Ranking antibody variants against a nitroreductase

The target is a nitroreductase from the Terrabacteria group: MQEEVQHLAGEDFCYLTTTGRRSGKAHTIEIWFALNDTTLYLLSGGRDRADWVKNIHQQPAVQVRLGPTTYMGRARILARGTEDELARQIVFAKYAARSTDDLTEWSRASLAVAIDLLNEVK

The starting antibody Fv, numbered sequentially along each chain: VH: QVQLQQSGPRLVRPSQTLSLTCAISGDSVSRKRVPWSWIRQSPSRGLEWLGRTVNDYRWFNDYAVSVKSRITVNPDTSRNQFTLQLNSVTPEDTALYYCAREVTIGTAKFLAYWGQGTLVTVSS VL: QSALTQPASVSGSPGQSITISCTGTSSNVGNDFGVSWYQQHPDKAPKVLLYDDIVRPSGVSSRFSGSKSGNTASLTISGLQAEDQADYHCSSYLYDKTWVFGGGTKLTVL

Structure prediction before any mutation:
């Protein structure tokens, strides 16, 4: 799993599927990510007001598609601390190299979320 | 810096096809997963997004329902441009037309780079 | 009949603060893509002021701030200046990969 996931670290987007907190239905979004080992880090500029963040607060079990592969995952909303700082740093580093836009304020202002990748979904 | 320069006729007769071109400098129209959009503005409707083209392994289009039957947006990779064609125009298509480049940051979407605008009048 | 509702006009005096609202639904303003705000001076293309509800691009004054509660986004301009006199538009990206705009708000600085 770890070597297979590392090959996908260069993807521009992951596809995060959460469970709608009111509907119970699958809700999939395209989002930036950075990978550290088998943990994905995401940033929410809308912070805890974004639907996907509210959904993971209610149900932290998620699915993540990276390239052709879908994984089960468990989301964690990060508090201030070392992992929160790491999330901001590695997401910023990945996309600052790819973007003509200044990401400094976005990375500083966003809420960080970690997703621990588990097993592949068949 | 990314710059968008528009060109095309400013007067089009009813029932004809409106055609506009947006030339890109400082970026590539073929850059993966970067959509290129057309928007128009009129006093009666305000800003109205029309459609886009995006390279994601192949070229895809998304169009506003209001114009979906009449619109085509095409890339021209050899000239680093993209075009708008709007068929069967009526005077209600009279508007100031803009091209724009979409930006994605995280999940957020916005229209960061705009062309200078082209006022197109549809009249006999 | 814009998909997003904005006041048609607002006004304020130099130095004051004003707020422009943008009301929609959970499928647009309340969705995951964030609201973007654009300033448009006469005869100029729109210029992005905010994205993701609250985030300022580089070069945008800190006098511009955003918020969102439920399905209503707000743009606040503090310390009004004469050059703030312009049209202001909100916009949302939708899950069907299309965009909608508010009807626009004309700000007059008196």
């Amino acid at each position: 799993m770890q070597e297979e996931v590392q090959h996908l670290a260069g993807e521009d987007f992951c596809y995060l599927t959460t469970t709608g907190r009111r509907s119970g239905k699958a809700h999939t979004i395209e989002i930036w990510f950075a990978l550290n080992d088998t943990t994905l880090y995401l940033l929410s500029g809308g912070r805890d007001r974004a639907d996907w963040v509210k959904n993971i607060h209610q149900q932290p079990a998620v699915q993540v598609r990276l390239g052709p592969t879908t994984y089960m995952g468990r989301a964690r909303i990060l508090a201030r601390g070392t992992e929160d700082e790491l999330a901001r740093q590695i997401v910023f580093a990945k996309y600052a190299a790819r973007s003509t836009d200044d990401l400094t304020e976005w990375s500083r202002a966003s809420l960080a979320v970690a997703i621990d990748l588990l097993n592949e979904v068949k | 810096q990314v710059q968008l320069q528009q060109s095309g006729p400013r007067l089009v007769r009813p029932s004809q096809t409106l055609s506009l071109t947006c030339a890109i400098s400082g970026d590539s129209v073929s850059r993966k997963r970067v959509p290129w959009s057309w928007i128009r503005q009129s006093p009666s409707r305000g800003l109205e997004w029309l459609g886009r083209t995006v390279n994601d392994y192949r070229w895809f289009n998304d169009y506003a329902v209001s114009v979906k039957s009449r619109i085509t947006v095409n890339p021209d990779t050899s000239r680093n441009q993209f075009t708008l064609q709007l068929n069967s125009v009526t005077p209600e298509d009279t508007a100031l037309y803009y091209c724009a480049r979409e930006v994605t940051i995280g999940t957020a979407k916005f229209l960061a780079y705009w062309g200078q605008g082209t006022l197109v009048t549809v009249s006999s | 009949q814009s998909a997003l509702t904005q006041p048609a006009s607002v006004s304020g005096s130099p130095g004051q603060s004003i707020t422009i609202s943008c009301t929609g639904t959970s499928s647009n303003v309340g969705n995951d893509f964030g609201v973007s705000w654009y300033q448009q001076h006469p005869d100029k293309a729109p210029k992005v002021l905010l994205y993701d509800d609250i985030v300022r691009p580089s070069g945008v004054s800190s006098r511009f701030s955003g918020s969102k509660s439920g399905n209503t986004a707000s743009l606040t301009i503090s310390g009004l200046q004469a050059e703030d006199q312009a049209d202001y538009h909100c916009s949302s990206y939708l899950y069907d990969k299309t965009w909608v705009f508010g009807g626009g708000t004309k700000l007059t600085v008196l």

All structures and binding changes here are computed predictions, not measurements.

With heavy G106F + light D32K in place, predicted binding falls sharply. In the starting design, heavy G106 hydrogen bonds backbone to backbone with target W32, and light D32 hydrogen bonds to target H27 and the backbone of target D51 and W52. The variant cannot be placed reliably on the target. A ring may not fit where backbones come so close, and the charge reversal may disrupt the light chain's bonds, but this trial cannot separate the effects. The start remains the working design.

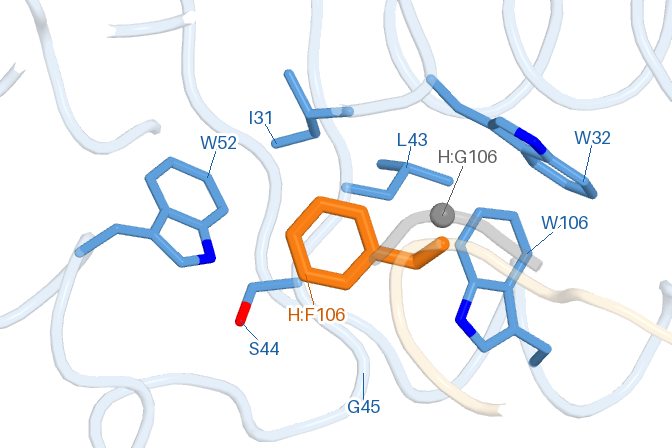
Heavy G106F near target I31, W32 and W52, with the old side chain gray, the new one orange and target residues blue. Each close-up shows one of several predicted models, with close polar atoms joined by dashes; the text goes by what most predictions agree on, which may be fewer bonds.

Heavy Y113H is predicted to leave the complex essentially unchanged. This CDR-H3 tyrosine hydrogen bonds to target T100 and D101, whereas the shorter histidine finds no lasting partner. Those bonds may be worth little, as often happens when water can replace them. The tyrosine stays.

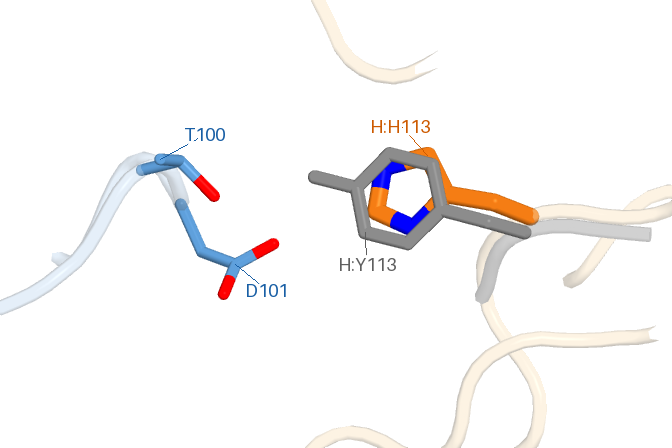
Heavy Y113H beside target T100 and D101.

The binder with heavy I105V is expected to bind about as avidly as the working design. Either side chain at this CDR-H3 position rests against target W32, L103 and W106. Valine is a carbon smaller but apparently covers this hydrophobic patch adequately. The edit is not kept.

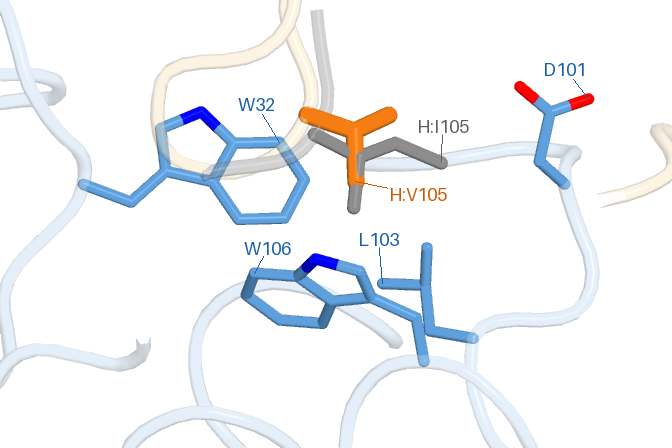
Heavy I105V among target W32, L103 and W106.

With heavy G106F + heavy T107D, computed binding drops steeply. These CDR-H3 neighbours originally supply the backbone bond to target W32 and a contact with target I31, and no dependable bound arrangement emerges once they change. Heavy G106F has now appeared in two large losses, which makes it suspect, although a charge beside an isoleucine could be costly by itself. Both edits are dropped.

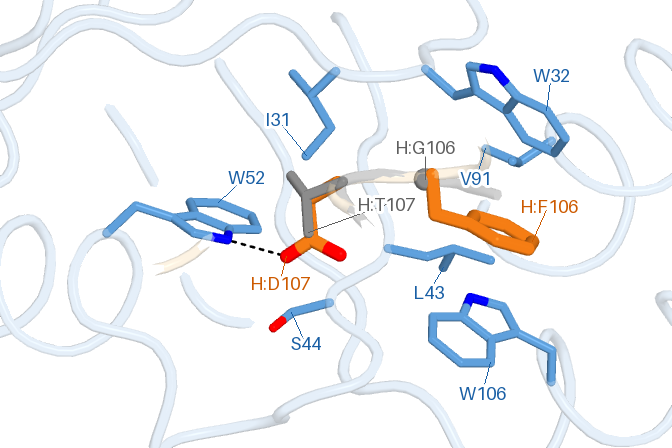
Heavy G106F + heavy T107D near target I31, W32 and W52.

Heavy R33K + light R56S leaves the modelled complex about as stable as before. In CDR-H1, lysine lies against target F13 just as arginine does, offering a similar long, positively charged side chain. Light R56, in CDR-L2, only grazes target E105, so its replacement by a serine with no persistent contact probably gives up little. Neither edit is carried forward.

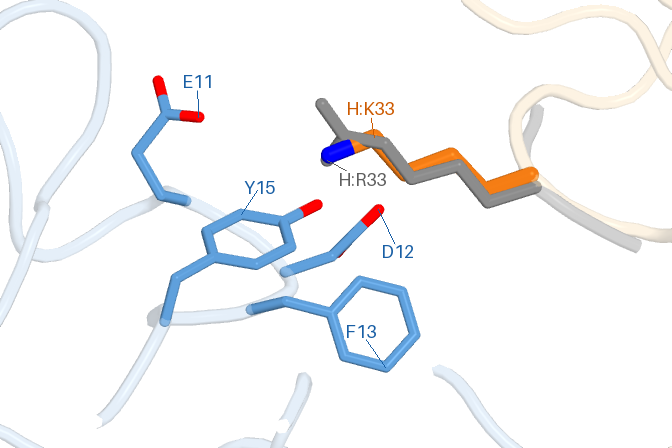
Heavy R33K beside target D12 and F13.

The binder with heavy I105D + light V55N is predicted to bind far less avidly than the working design. Heavy I105 sits against target W32, L103 and W106, and light V55, in CDR-L2, against target E105 and W106. The variant's position is too uncertain to assign contacts. Both edits bring polar groups to a largely hydrophobic surface, and stripping water from an aspartate is especially costly, though the blame cannot be divided here. Both are set aside.

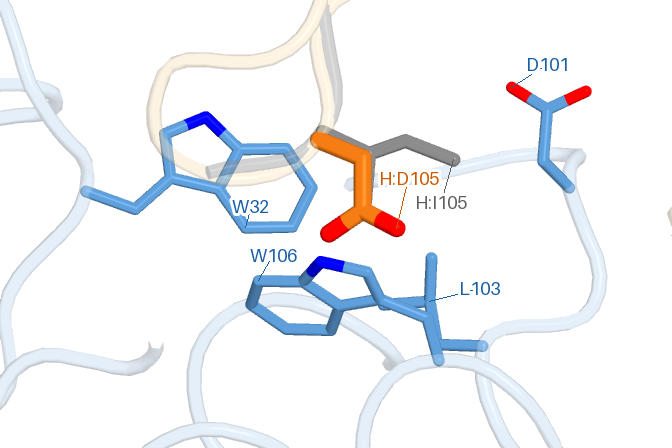
Heavy I105D, laid onto the earlier design's pose, with target W32, L103 and W106.

With light I54F + light L94T in place, predicted binding rises. Light I54, in CDR-L2, only brushes target G45 and R49, while phenylalanine settles against target G46 and R49. Light position 94, in CDR-L3, has no regular contact before or after. A flat ring plausibly suits a glycine-rich loop and an arginine side chain.

The whole binder also shifts. Heavy R31 gains a hydrogen bond to the backbone of target R98, heavy R33 moves from target F13 to D12 and nearer the like charge of R98, and light D32 leaves target D51. The gain therefore cannot be assigned to the ring alone. Both edits enter the working design.

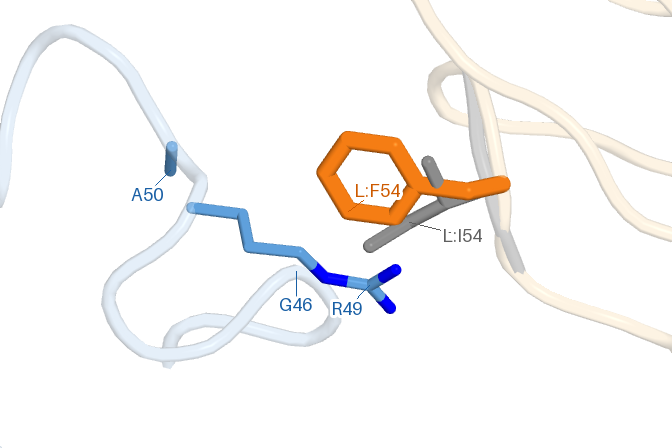
Light I54F with target G46, R49 and A50, the old binder laid onto the new pose.

Heavy I105M is predicted to stabilize the complex. Methionine keeps the contacts with target L103 and W106 but gives up the one with W32. Elsewhere, light G66 in the framework gains a backbone hydrogen bond to target R49, and light F54 leaves target G46. A flexible, unbranched hydrophobic side chain may let the interface settle better than the branched isoleucine or valine does. The edit is kept.

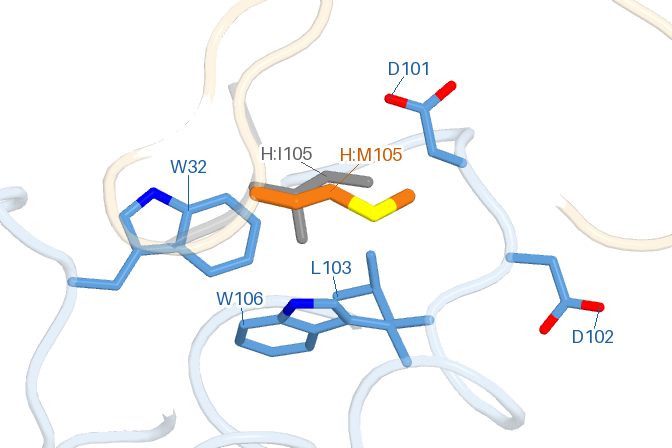
Heavy I105M among target W32, L103 and W106.

The binder with heavy K109T is expected to bind much less avidly than the working design. This CDR-H3 lysine forms a salt bridge with target E30, and with threonine there is no trustworthy model of the complex. Threonine is short and uncharged, so it can replace neither the reach nor the attraction. Because the edit comes alone, the loss strongly suggests that this charge pair anchors the interface. The lysine stays.

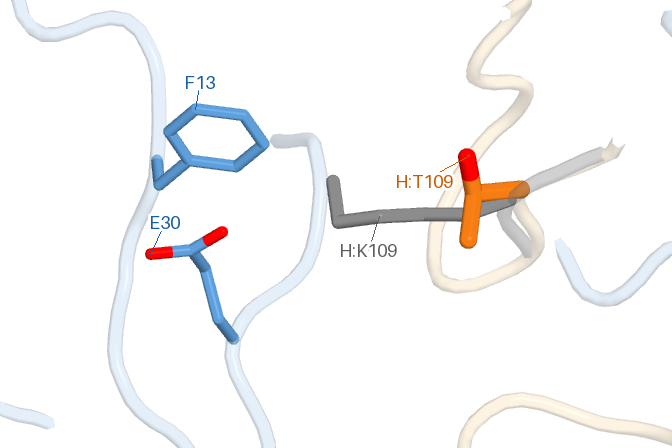
Heavy K109T near target F13 and E30.

With light S58D, computed binding stays roughly level. The CDR-L2 serine hardly reaches target E105. Aspartate makes closer contact with it but brings a negative charge near both target D102 and E105. Contact and repulsion may cancel, or water may screen this edge of the interface. The edit is not adopted.

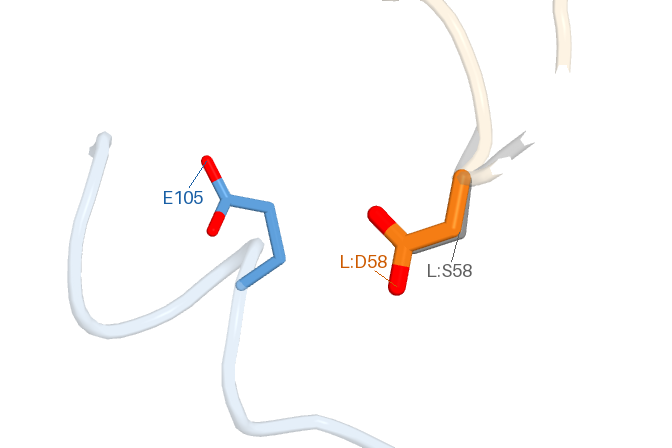
Light S58D beside target E105.

Heavy T107V stabilizes the modelled complex. Threonine touches target I31, while valine, similar in shape but with a methyl in place of the hydroxyl, touches both I29 and I31 on that target strand. Light D52 also gains a hydrogen bond to the backbone of target G46. Either change could contribute, though the contacts do not establish a cause. Valine joins the working design.

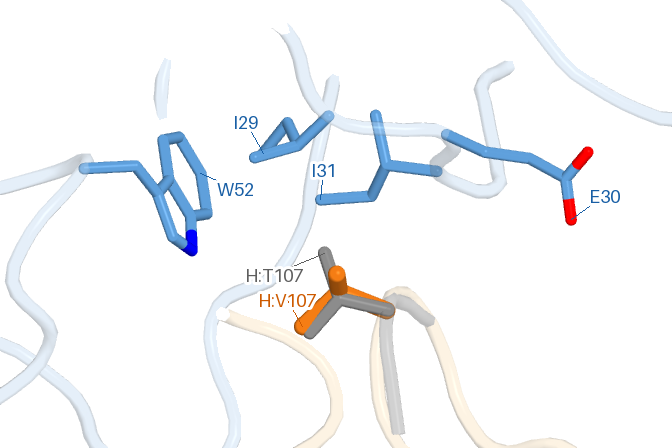
Heavy T107V beside target I29, E30 and I31.

The binder with light F54W is predicted to bind about as avidly as the working design. Phenylalanine now leans on target R49. Tryptophan spreads across target G46, R47 and R49 and hydrogen bonds to the G46 backbone, while light V55 loses touch with target G45. That loss may offset the additions, and a broader footprint need not be a better one. Phenylalanine stays.

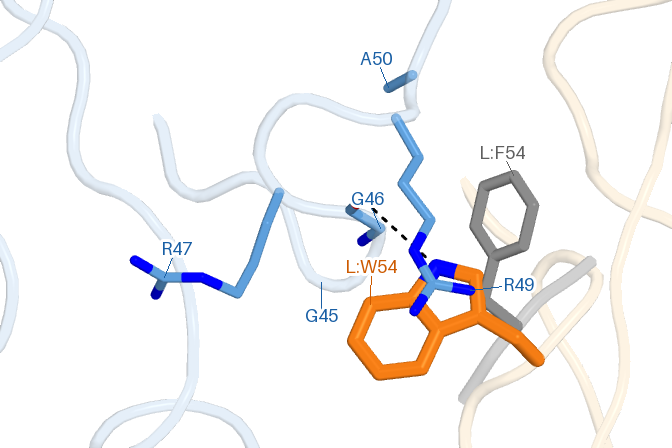
Light F54W against target G46, R47 and R49.

With light D32V in place, predicted binding falls. This CDR-L1 aspartate hydrogen bonds to target H27 and lies against both H27 and I29. Valine keeps only the contact with target I29. Its side chain cannot form a hydrogen bond, so losing the link to the histidine is the likely cost. The edit is dropped.

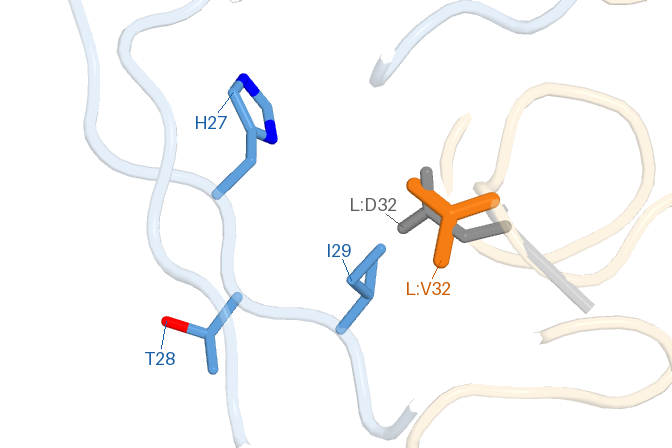
Light D32V beside target H27, T28 and I29.

Heavy T104F is computed to destabilize the complex. Both side chains at this CDR-H3 position meet target F13 and W32, so the ring finds no new partner despite its aromatic neighbours. Meanwhile, heavy R101 loses its hydrogen bond to target T100. The extra bulk may displace part of the binder's loop. Threonine is retained.

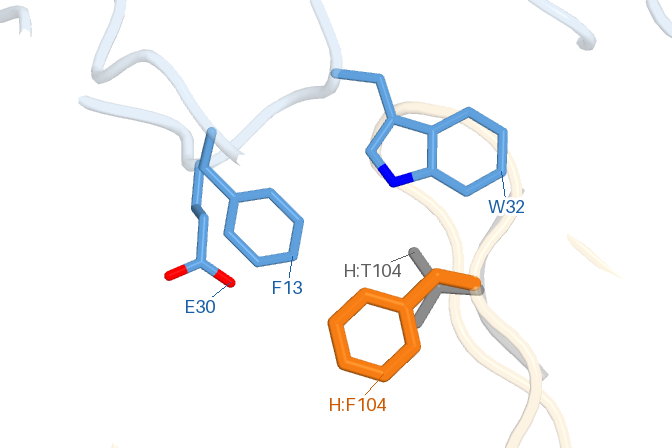
Heavy T104F near target F13 and W32.

The binder with heavy V107W + light F54W is expected to bind far less avidly than the working design. Heavy W107 keeps target I29 and I31 and reaches W52, and light W54 covers target G46, R47 and R49, but heavy D27 loses its hydrogen bond and packing with target T100. Since light F54W alone is about neutral, suspicion falls on heavy V107W, by itself or in combination. Its large ring probably wedges the surfaces out of position. Neither edit is kept.

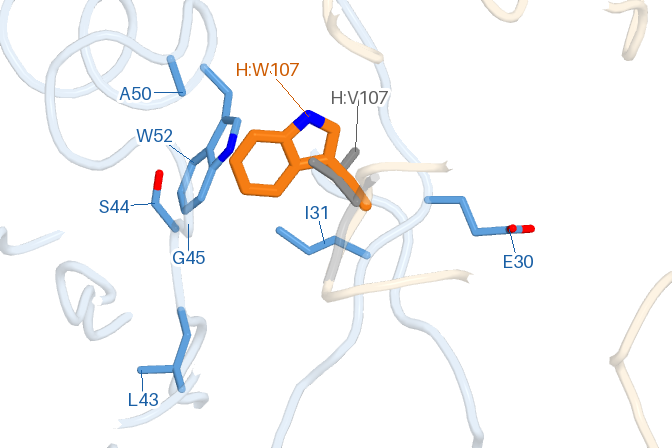
Heavy V107W among target I31, L43 and W52.

With heavy V107S, predicted binding stays about level. Serine keeps the contact with target I31 but not I29, and light D52 loses its bond to the backbone of target G46. These are the very contacts gained when valine replaces threonine, so they do not explain why serine keeps pace, and a simple preference for hydrophobicity does not fit either. Valine stays.

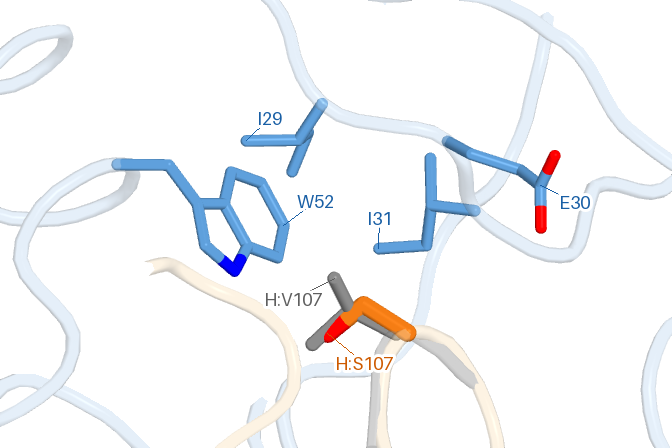
Heavy V107S beside target I29, E30 and I31.

The best design overall carries heavy I105M + heavy T107V + light I54F + light L94T. It is predicted to bind far better than the start, with a confidently modelled interface.

Its sequence is: VH: QVQLQQSGPRLVRPSQTLSLTCAISGDSVSRKRVPWSWIRQSPSRGLEWLGRTVNDYRWFNDYAVSVKSRITVNPDTSRNQFTLQLNSVTPEDTALYYCAREVTMGVAKFLAYWGQGTLVTVSS VL: QSALTQPASVSGSPGQSITISCTGTSSNVGNDFGVSWYQQHPDKAPKVLLYDDFVRPSGVSSRFSGSKSGNTASLTISGLQAEDQADYHCSSYTYDKTWVFGGGTKLTVL

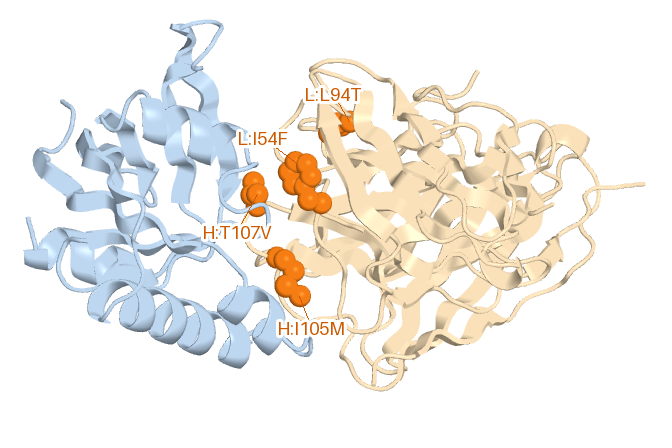
The final complex, with the target pale blue, the binder pale orange and side chains that differ from the start as orange spheres.

The predictions favor a binder whose CDR-H3 fits closely along target I29 to W32. That means a lysine at heavy 109 to pair with target E30, a glycine at heavy 106 for the backbone bond to target W32, and compact side chains on either side of the glycine: threonine at heavy 104, and valine or serine at heavy 107. Heavy 105 suits a hydrophobic residue facing target L103 and W106, with methionine the best of those tried. On the light chain, they favor an aspartate at position 32 to hydrogen bond with target H27, and probably an aromatic ring at position 54 against target R49, although that gain is seen only together with light L94T.

Heavy 33 and 113 and light 56 and 58 tolerate the edits tried without improving. The predictions argue against removing the charge at heavy 109, removing the hydrogen bond at light 32, or placing a large ring at heavy 104 or, most likely, heavy 107. On the less certain evidence of paired edits, they also discourage bulk at heavy 106 and negative charge at heavy 105 or 107.